# Shaping a minibinder against the TonB C-terminal domain

A tryptophan sits at one end of this site on the TonB C-terminal domain, just past an isoleucine-rich helix and near an exposed strand edge. A 63-residue minibinder lays its first helix across the site and pairs its second strand with that edge. All structures and binding effects here are computed, not measured.

Target sequence: MARRRIQLVWLVAALLLVCSARARAEEEKVNTIREAIAKIGSCWKPPPLARANPIDITVIVSFNRAGEILGRPRITYESEQATDNDRVEYRVAVMEALQRCSPMPFTDSMAGAVAGRPFAIQFHNRKPPPPQPTEKRAWLTPKIL

Starting binder: MKELKATADIADALLKALEDDKDANIMIYADISGDVEYVYIEFDDAEYAKKAKLYEKIKEELR

In silico complex, binder last:
């Protein structure tokens, strides 16, 4: 009788579906600084040019081991030419981006490496080519701890 | 505070090696660009020499 074979096929199929779901979840995990910044960048929606002039804004944010935002993100730099409207629009956009990315899907290894450690991240609205690193001037002003 | 300019790959290894180092004050500086080649890691002046030496050791091991 084929009833045992049909039950085995359904059991194997269910097991394969569970394995596939686990593999997909792991494909989205963040294990490097590049991946962490790329993930945050995927959540970043800069204000449209019709609403705000493009500025640079640096925010300090920390994450716990679960990838949740630890404490309150802090703004440490905004472009000198920014108007009051530009600052409001970019501050809101940054906080929305951080909320969309929270919790960060760290691997255990990455979570251990970065939990509680501040990231100073410069957000901007420049298109390719990628911006040059701000050497040590505009956005590297030390603030933390 | 003194900064260490690190390639992102070596910075990953450095931070993982420092997971249990409670004496290190570390801040990671990055740009929201889609192409992160370098990051800046800031250490207290007292810790910088040790951490720079550890960075160079890791750099050799990853070559």
């Amino acid at each position: 009788m084929a009833r045992r074979r049909i039950q085995l096929v359904w059991l194997v199929a269910a097991l394969l579906l569970v394995c596939s779901a686990r593999a997909r979840a792991e494909e989205e995990k963040v294990n490097t600084i590049r991946e962490a910044i790329a993930k945050i960048g995927s959540c970043w929606k800069p204000p449209p040019l019709a609403r705000a002039n493009p500025i640079d804004i640096t925010v300090i944010v920390s994450f716990n081991r679960a990838g949740e935002i630890l404490g309150r993100p802090r703004i440490t730099y905004e472009s000198e030419q920014a108007t009051d409207n530009d600052r409001v629009e970019y501050r809101v956009a940054v906080m929305e981006a951080l909320q969309r990315c929270s919790p960060m899907p760290f691997t255990d290894s990455m979570a251990g490496a970065v939990a509680g450690r501040p990231f100073a991240i410069q957000f901007h609205n420049r298109k390719p080519p990628p911006p040059q690193p701000t050497e040590k001037r505009a956005w590297l002003t030390p603030k933390i701890l | 505070m003194k900064e260490l300019k690190a390639t992102a790959d070596i910075a990953d290894a450095l931070l993982k090696a420092l997971e249990d180092d409670k004496d290190a004050n570390i801040m990671i500086y990055a740009d929201i660009s889609g192409d992160v080649e370098y990051v800046y890691i800031e250490f207290d002046d007292a810790e910088y020499a040790k951490k720079a030496k550890l960075y160079e050791k890791i750099k050799e091991e990853l070559r």

Each step mutates the binder and compares the result with the baseline, the best design so far. Mutations come in pairs, so their individual effects are usually uncertain.

## Step 1: K16P and Y29F

K16P with Y29F is predicted to destabilize the complex. In the binder's first helix, K16 hydrogen-bonds to target N31; proline loses those bonds and may strain the helix. On the pairing strand, phenylalanine keeps the tyrosine's contact with target A120 but loses W139 and L140. The pose shifts, and the baseline stays.

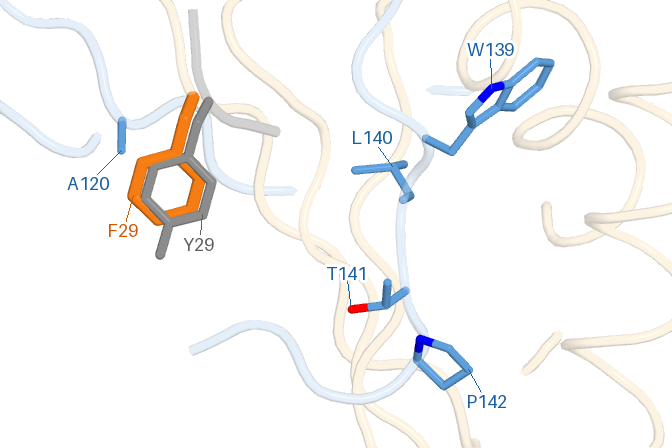
Y29F near target A120, W139 and L140, with the old side chain gray, the new one orange and target residues blue. Throughout, dashed lines are the polar contacts of just the one model drawn; the text goes by what most predictions agree on, which may be fewer bonds.

## Step 2: I28M and E42A

With I28M and E42A, predicted binding is essentially unchanged. Methionine preserves the strand's backbone hydrogen bonds to target P118 and A120, still meets F119, and also reaches I33. This spot seems to accept another greasy side chain. Binder position 42 has no steady target contact in either form. Neither mutation is kept.

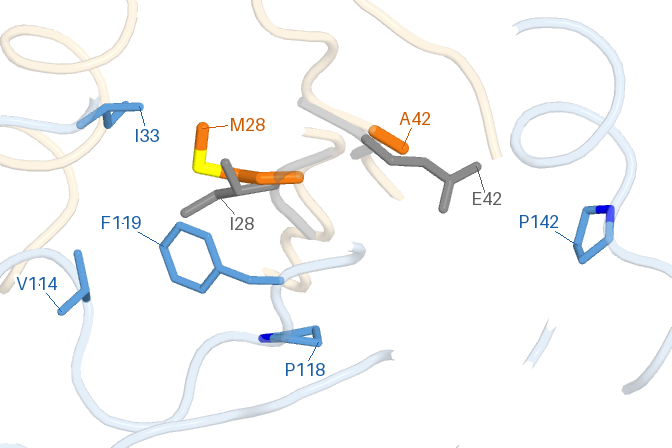
I28M and E42A, shown with target I33, V114, P118, F119 and P142.

## Step 3: K16R and M27I

The K16R and M27I variant ranks about level with the baseline. Arginine retains the hydrogen bonds to target N31 and adds one to S109, though it leaves A113. On the strand, the shorter isoleucine keeps target P118 but gives up I60, A120 and I144. A gain and a loss may cancel here, and the baseline stands.

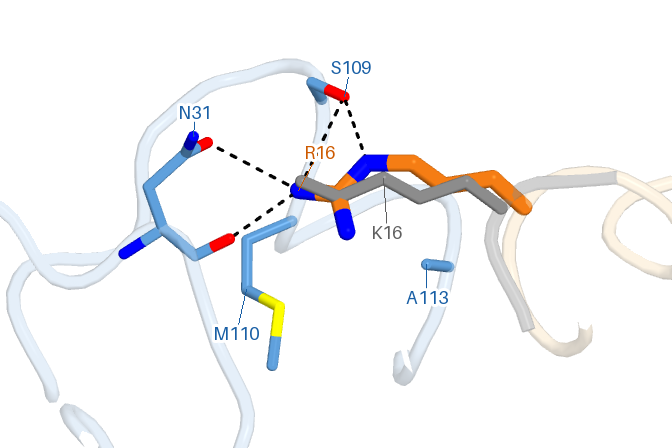
K16R beside target N31, S109, M110 and A113.

## Step 4: L18F and I26W

L18F and I26W together are expected to reduce affinity. Before and after, binder residue 18 hydrogen-bonds to target R117 through the backbone, while strand residue 26 leans against the same arginine. The rings find no new partners and may crowd the binder's own fold. Both are dropped.

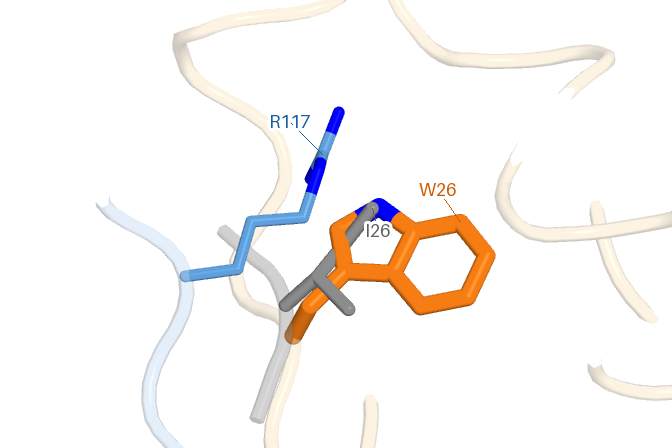
I26W next to target R117.

## Step 5: D12Y and L15K

Combining D12Y and L15K is predicted to destabilize the complex severely. In the baseline helix, D12 hydrogen-bonds to the backbone of target I33, and L15 covers that residue's side chain. The variant cannot be placed reliably, so its contacts are unknown. Plausibly, tyrosine spoils a close polar fit, or lysine brings charge onto a hydrophobic patch. The pair is discarded.

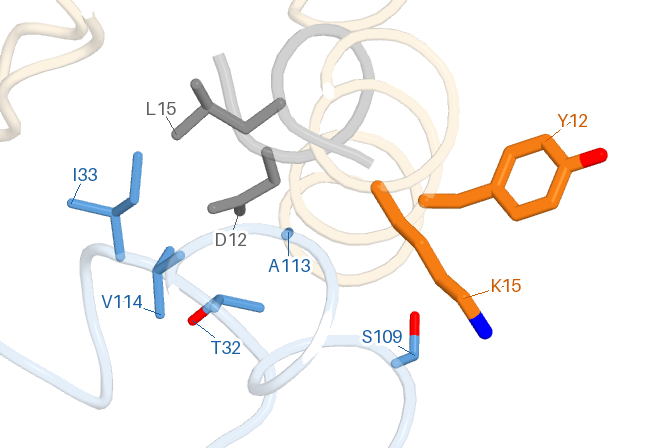
D12Y and L15K laid onto the earlier design's pose, near target T32, I33 and A113.

## Step 6: S33L and V39T

S33L plus V39T is expected to give a weaker binder. In the binder's loop, leucine rests against target H124, which serine only grazes. On the third strand, threonine loses valine's contact with target I33. A hydroxyl may suit that greasy surface poorly, and the baseline is retained.

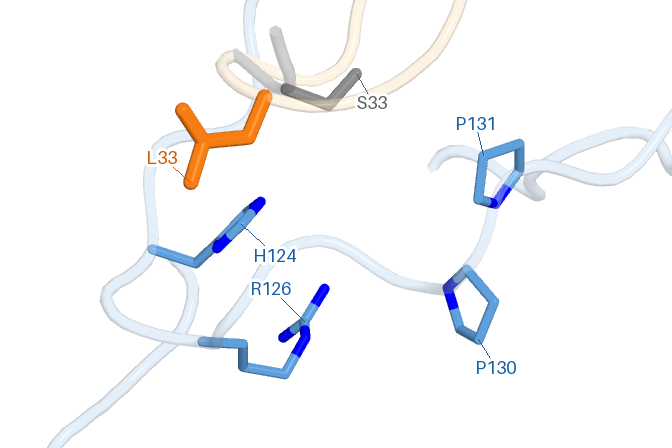
S33L with target H124, R126, P130 and P131.

## Step 7: K16R and Y29R

K16R paired with Y29R is expected to enhance affinity. R16 again adds a hydrogen bond to target S109 while holding N31, as its broad guanidinium group allows. R29 keeps target A120 but loses the tyrosine's contacts with W139 and L140, so contacts show no obvious benefit there. Since K16R also appears in the neutral step 3, its partner seems to matter. Both arginines enter the baseline.

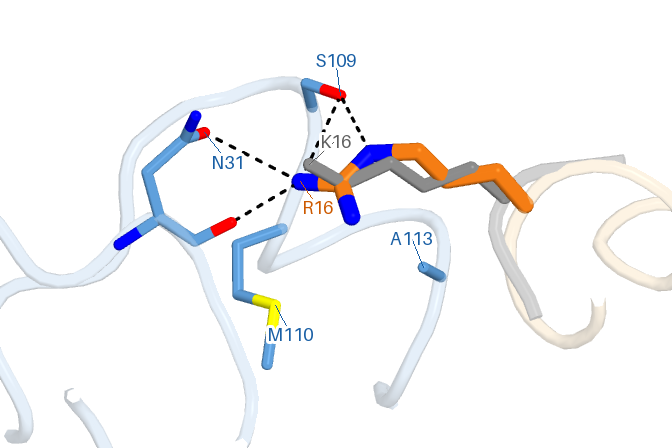
K16R among target N31, S109, M110 and A113.

## Step 8: R16P and A24I

Predicted binding is sharply reduced by R16P and A24I. Proline abandons the hydrogen bonds to target N31 and S109, while binder loop residue 24 keeps its backbone bond to target R117. The pose moves, and binder E19 loses its salt bridge to target R65. As in step 1, proline probably distorts the helix as well as removing a donor. Neither mutation is carried forward.

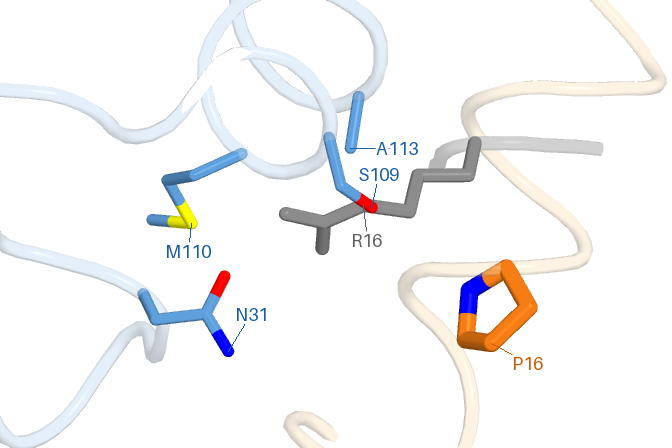
R16P facing target N31, S109, M110 and A113.

## Step 9: R16L and I28D

The design carrying R16L and I28D ranks far worse. Leucine touches target A113 but cannot replace arginine's hydrogen bonds. Aspartate loses isoleucine's contacts with target I33 and F119, along with the backbone pairing to P118 and A120. A charge in this hydrophobic spot likely unsettles the strand. The baseline is unchanged.

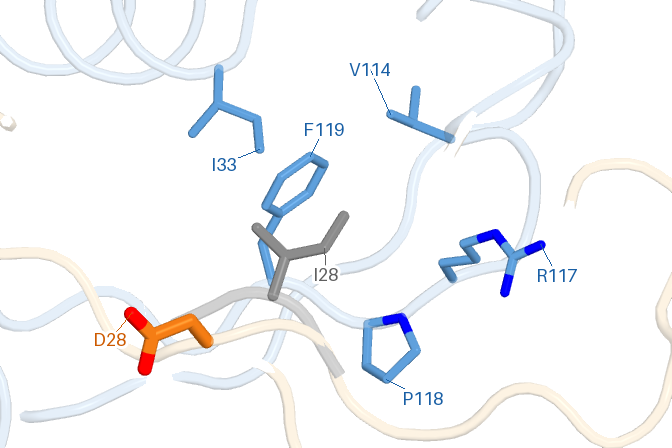
I28D near target I33, V114, P118 and F119.

## Step 10: R29E and S33N

R29E and S33N are predicted to destabilize the complex. Glutamate only brushes target A120, which arginine lies against, while the loop asparagine settles against target P128. Binder I28 also loses target I33. Reversing the charge beside this arginine-rich target might seem attractive, but no salt bridge appears. The pair is set aside.

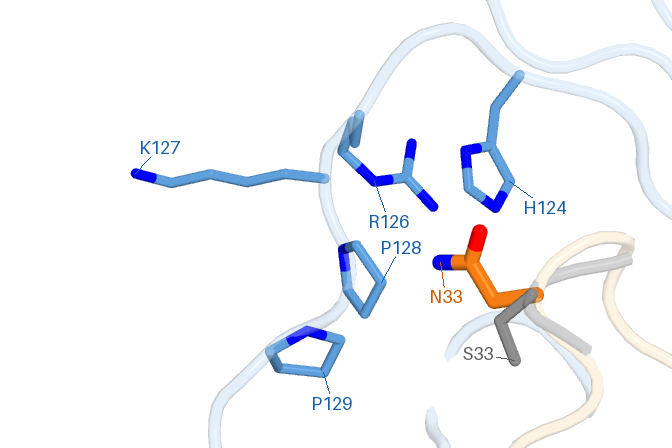
S33N alongside target H124, R126 and P128.

## Step 11: D9N and R16H

With D9N and R16H, the design is expected to be a weaker binder. Neutral asparagine gives up the salt bridge between the binder's helix and target R34. Histidine still hydrogen-bonds to target S109 but not to N31, perhaps because it is too short. Either loss could explain the result, and both mutations are dropped.

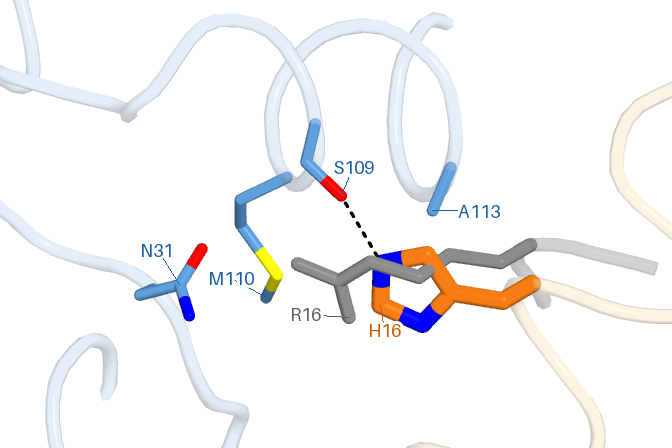
R16H with target N31, S109, M110 and A113.

## Step 12: L18F and I32A

L18F combined with I32A ranks worse. F18 again keeps the backbone bond to target R117. In the loop after the pairing strand, binder I32 fills a pocket lined by target I40, G41, W44, I121 and F123. Alanine holds I40, F123 and the backbone bond to Q122, but probably leaves the pocket underfilled. L18F clouds the attribution, and the baseline remains.

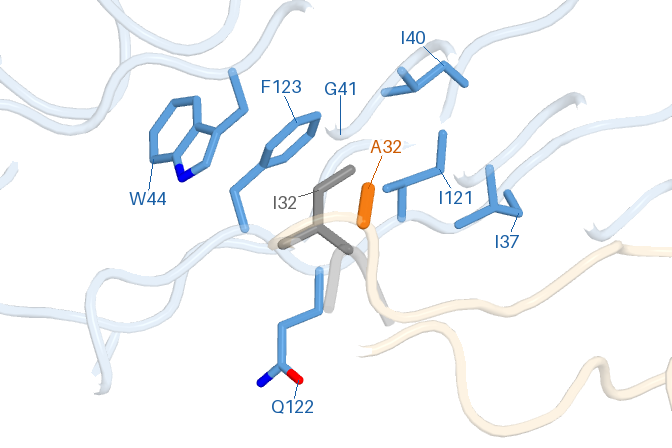
I32A amid target I40, G41, W44, I121 and F123.

## Step 13: I26V and A30S

Predicted binding is reduced with I26V and A30S. Valine still meets target R117, and serine preserves alanine's contact with target I37 and its backbone bonds to A120 and Q122. These similar contacts explain little, although burying a hydroxyl against isoleucine could be costly. Neither strand mutation is adopted.

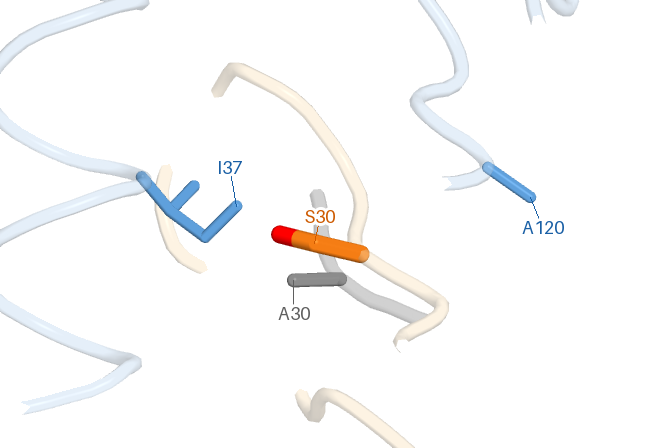
A30S beside target I37 and A120.

## Step 14: D12V and R29Y

D12V with R29Y is expected to reduce affinity. Valine touches target T32, I33 and M110 but cannot accept aspartate's hydrogen bond from the I33 backbone. The restored tyrosine meets target A120 without regaining W139 or L140. The pose shifts, and binder L15 leaves target I33. Added hydrophobic contact may be a poor trade for a polar anchor, and the baseline holds.

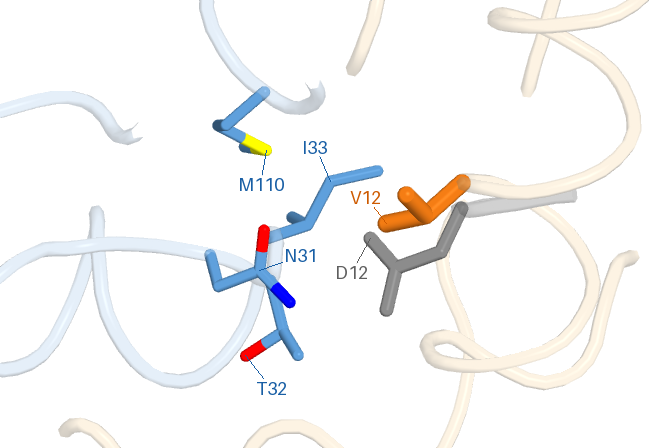
D12V near target N31, T32, I33 and M110.

## Step 15: A8Q and I28E

A8Q and I28E are predicted to destabilize the complex strongly. In the helix, glutamine touches target R34 as alanine does, but neighboring binder D9 loses its salt bridge to that arginine. Glutamate keeps the strand pairing and target F119 while losing I33. As with aspartate, burying an acid here is a likely penalty, even with the backbone bonds intact. Both are discarded.

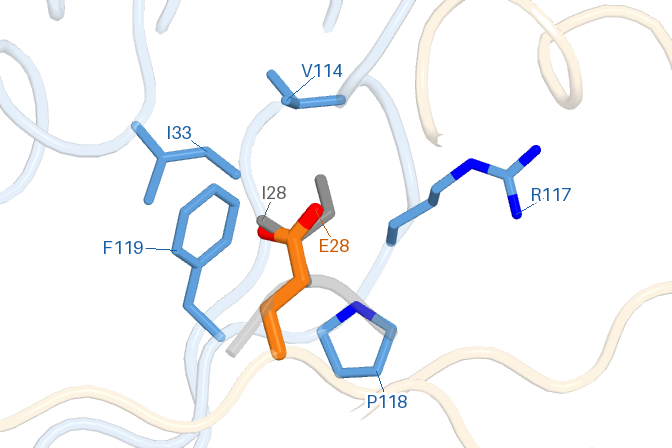
I28E with target I33, V114, P118 and F119.

## Step 16: A11M and I26A

The A11M and I26A variant is expected to be a weaker binder. Methionine extends from the helix onto target I33, which alanine hardly reaches, and A26 still touches target R117. Elsewhere, binder M27 loses target I60, and binder I32 loses target I121. Trimming residue 26 may loosen the strand, or methionine may crowd the interface. The baseline is kept.

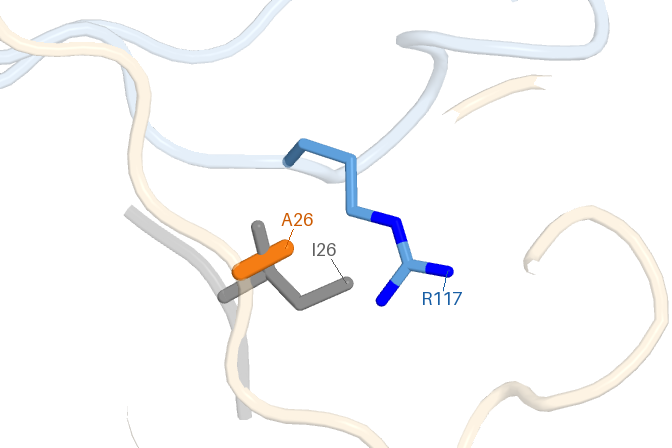
I26A next to target R117.

## Step 17: A6M and A30I

Predicted binding is improved by A6M and A30I. Binder position 6 makes no steady target contact before or after. I30 keeps target I37 and the backbone bonds to A120 and Q122, and now also reaches F119 and I121. Filling this hydrophobic space is the likelier explanation, though M6 could act through the fold. The gain comes despite binder E19 losing its salt bridge to target R65. Both mutations join the baseline.

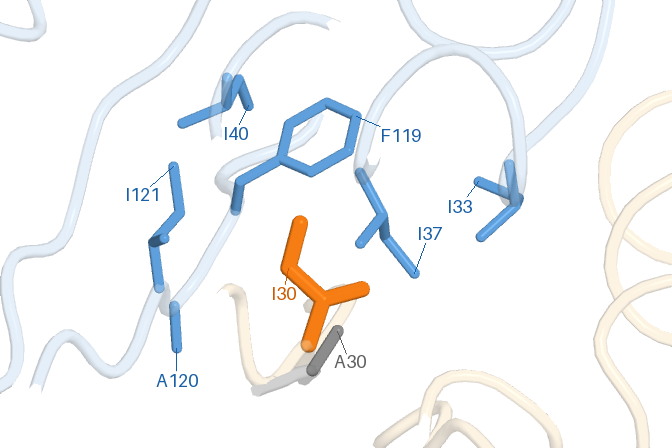
A30I among target I33, I37, I40, F119 and I121.

## Step 18: E19D and R29H

E19D together with R29H ranks worse. The shorter acid on the binder's helix still touches target G112, and histidine, like arginine, meets target A120. Binder I28 loses target V114, but the contacts otherwise offer little explanation. Neither mutation is kept.

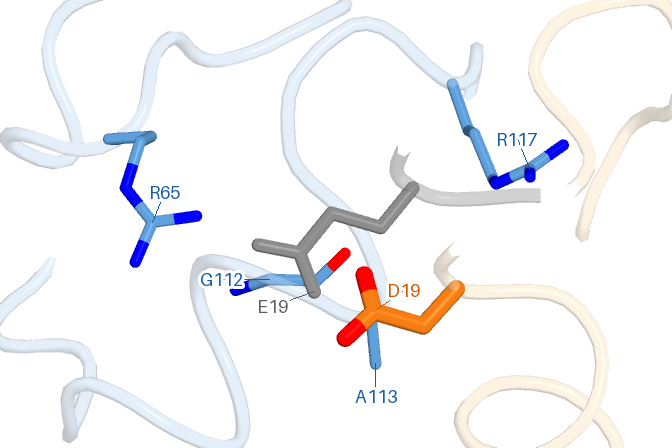
E19D near target R65, G112, A113 and R117.

## The final design

The best design comes from step 17 and carries A6M, K16R, Y29R and A30I. It ranks far better than the start, and its interface is predicted with confidence.

Final binder: MKELKMTADIADALLRALEDDKDANIMIRIDISGDVEYVYIEFDDAEYAKKAKLYEKIKEELR

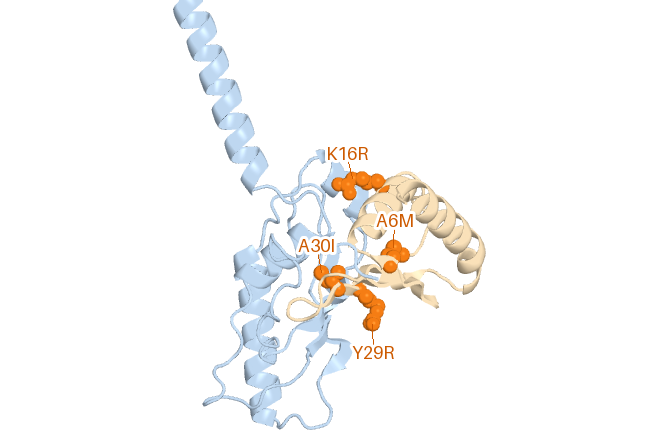
The final complex, with the target pale blue, the binder pale orange and side chains that differ from the start as orange spheres.

## What this target wants

The predictions favor a binder strand that pairs with target P118, A120 and Q122 and turns hydrophobic side chains toward the target's helix. Binder position 28 suits isoleucine or methionine against target F119. Isoleucine at 30 fills the space by target I37 and I121, and isoleucine at 32 reaches target I40 and F123. Arginine is favored at 29, for reasons the contacts leave unclear.

Along the binder's helix, the predictions favor polar anchors around L15, which covers target I33. Binder D9 pairs with target R34, D12 accepts a hydrogen bond from the target backbone, and a long donor at 16, such as arginine, spans target N31 and S109.

The clearest things to avoid are acids at binder position 28, proline at 16, and tyrosine at 12 combined with lysine at 15. Designs that shrink I32, resize I26 or place a hydroxyl at 30 or 39 also rank worse, though each of these mutations is seen only alongside another.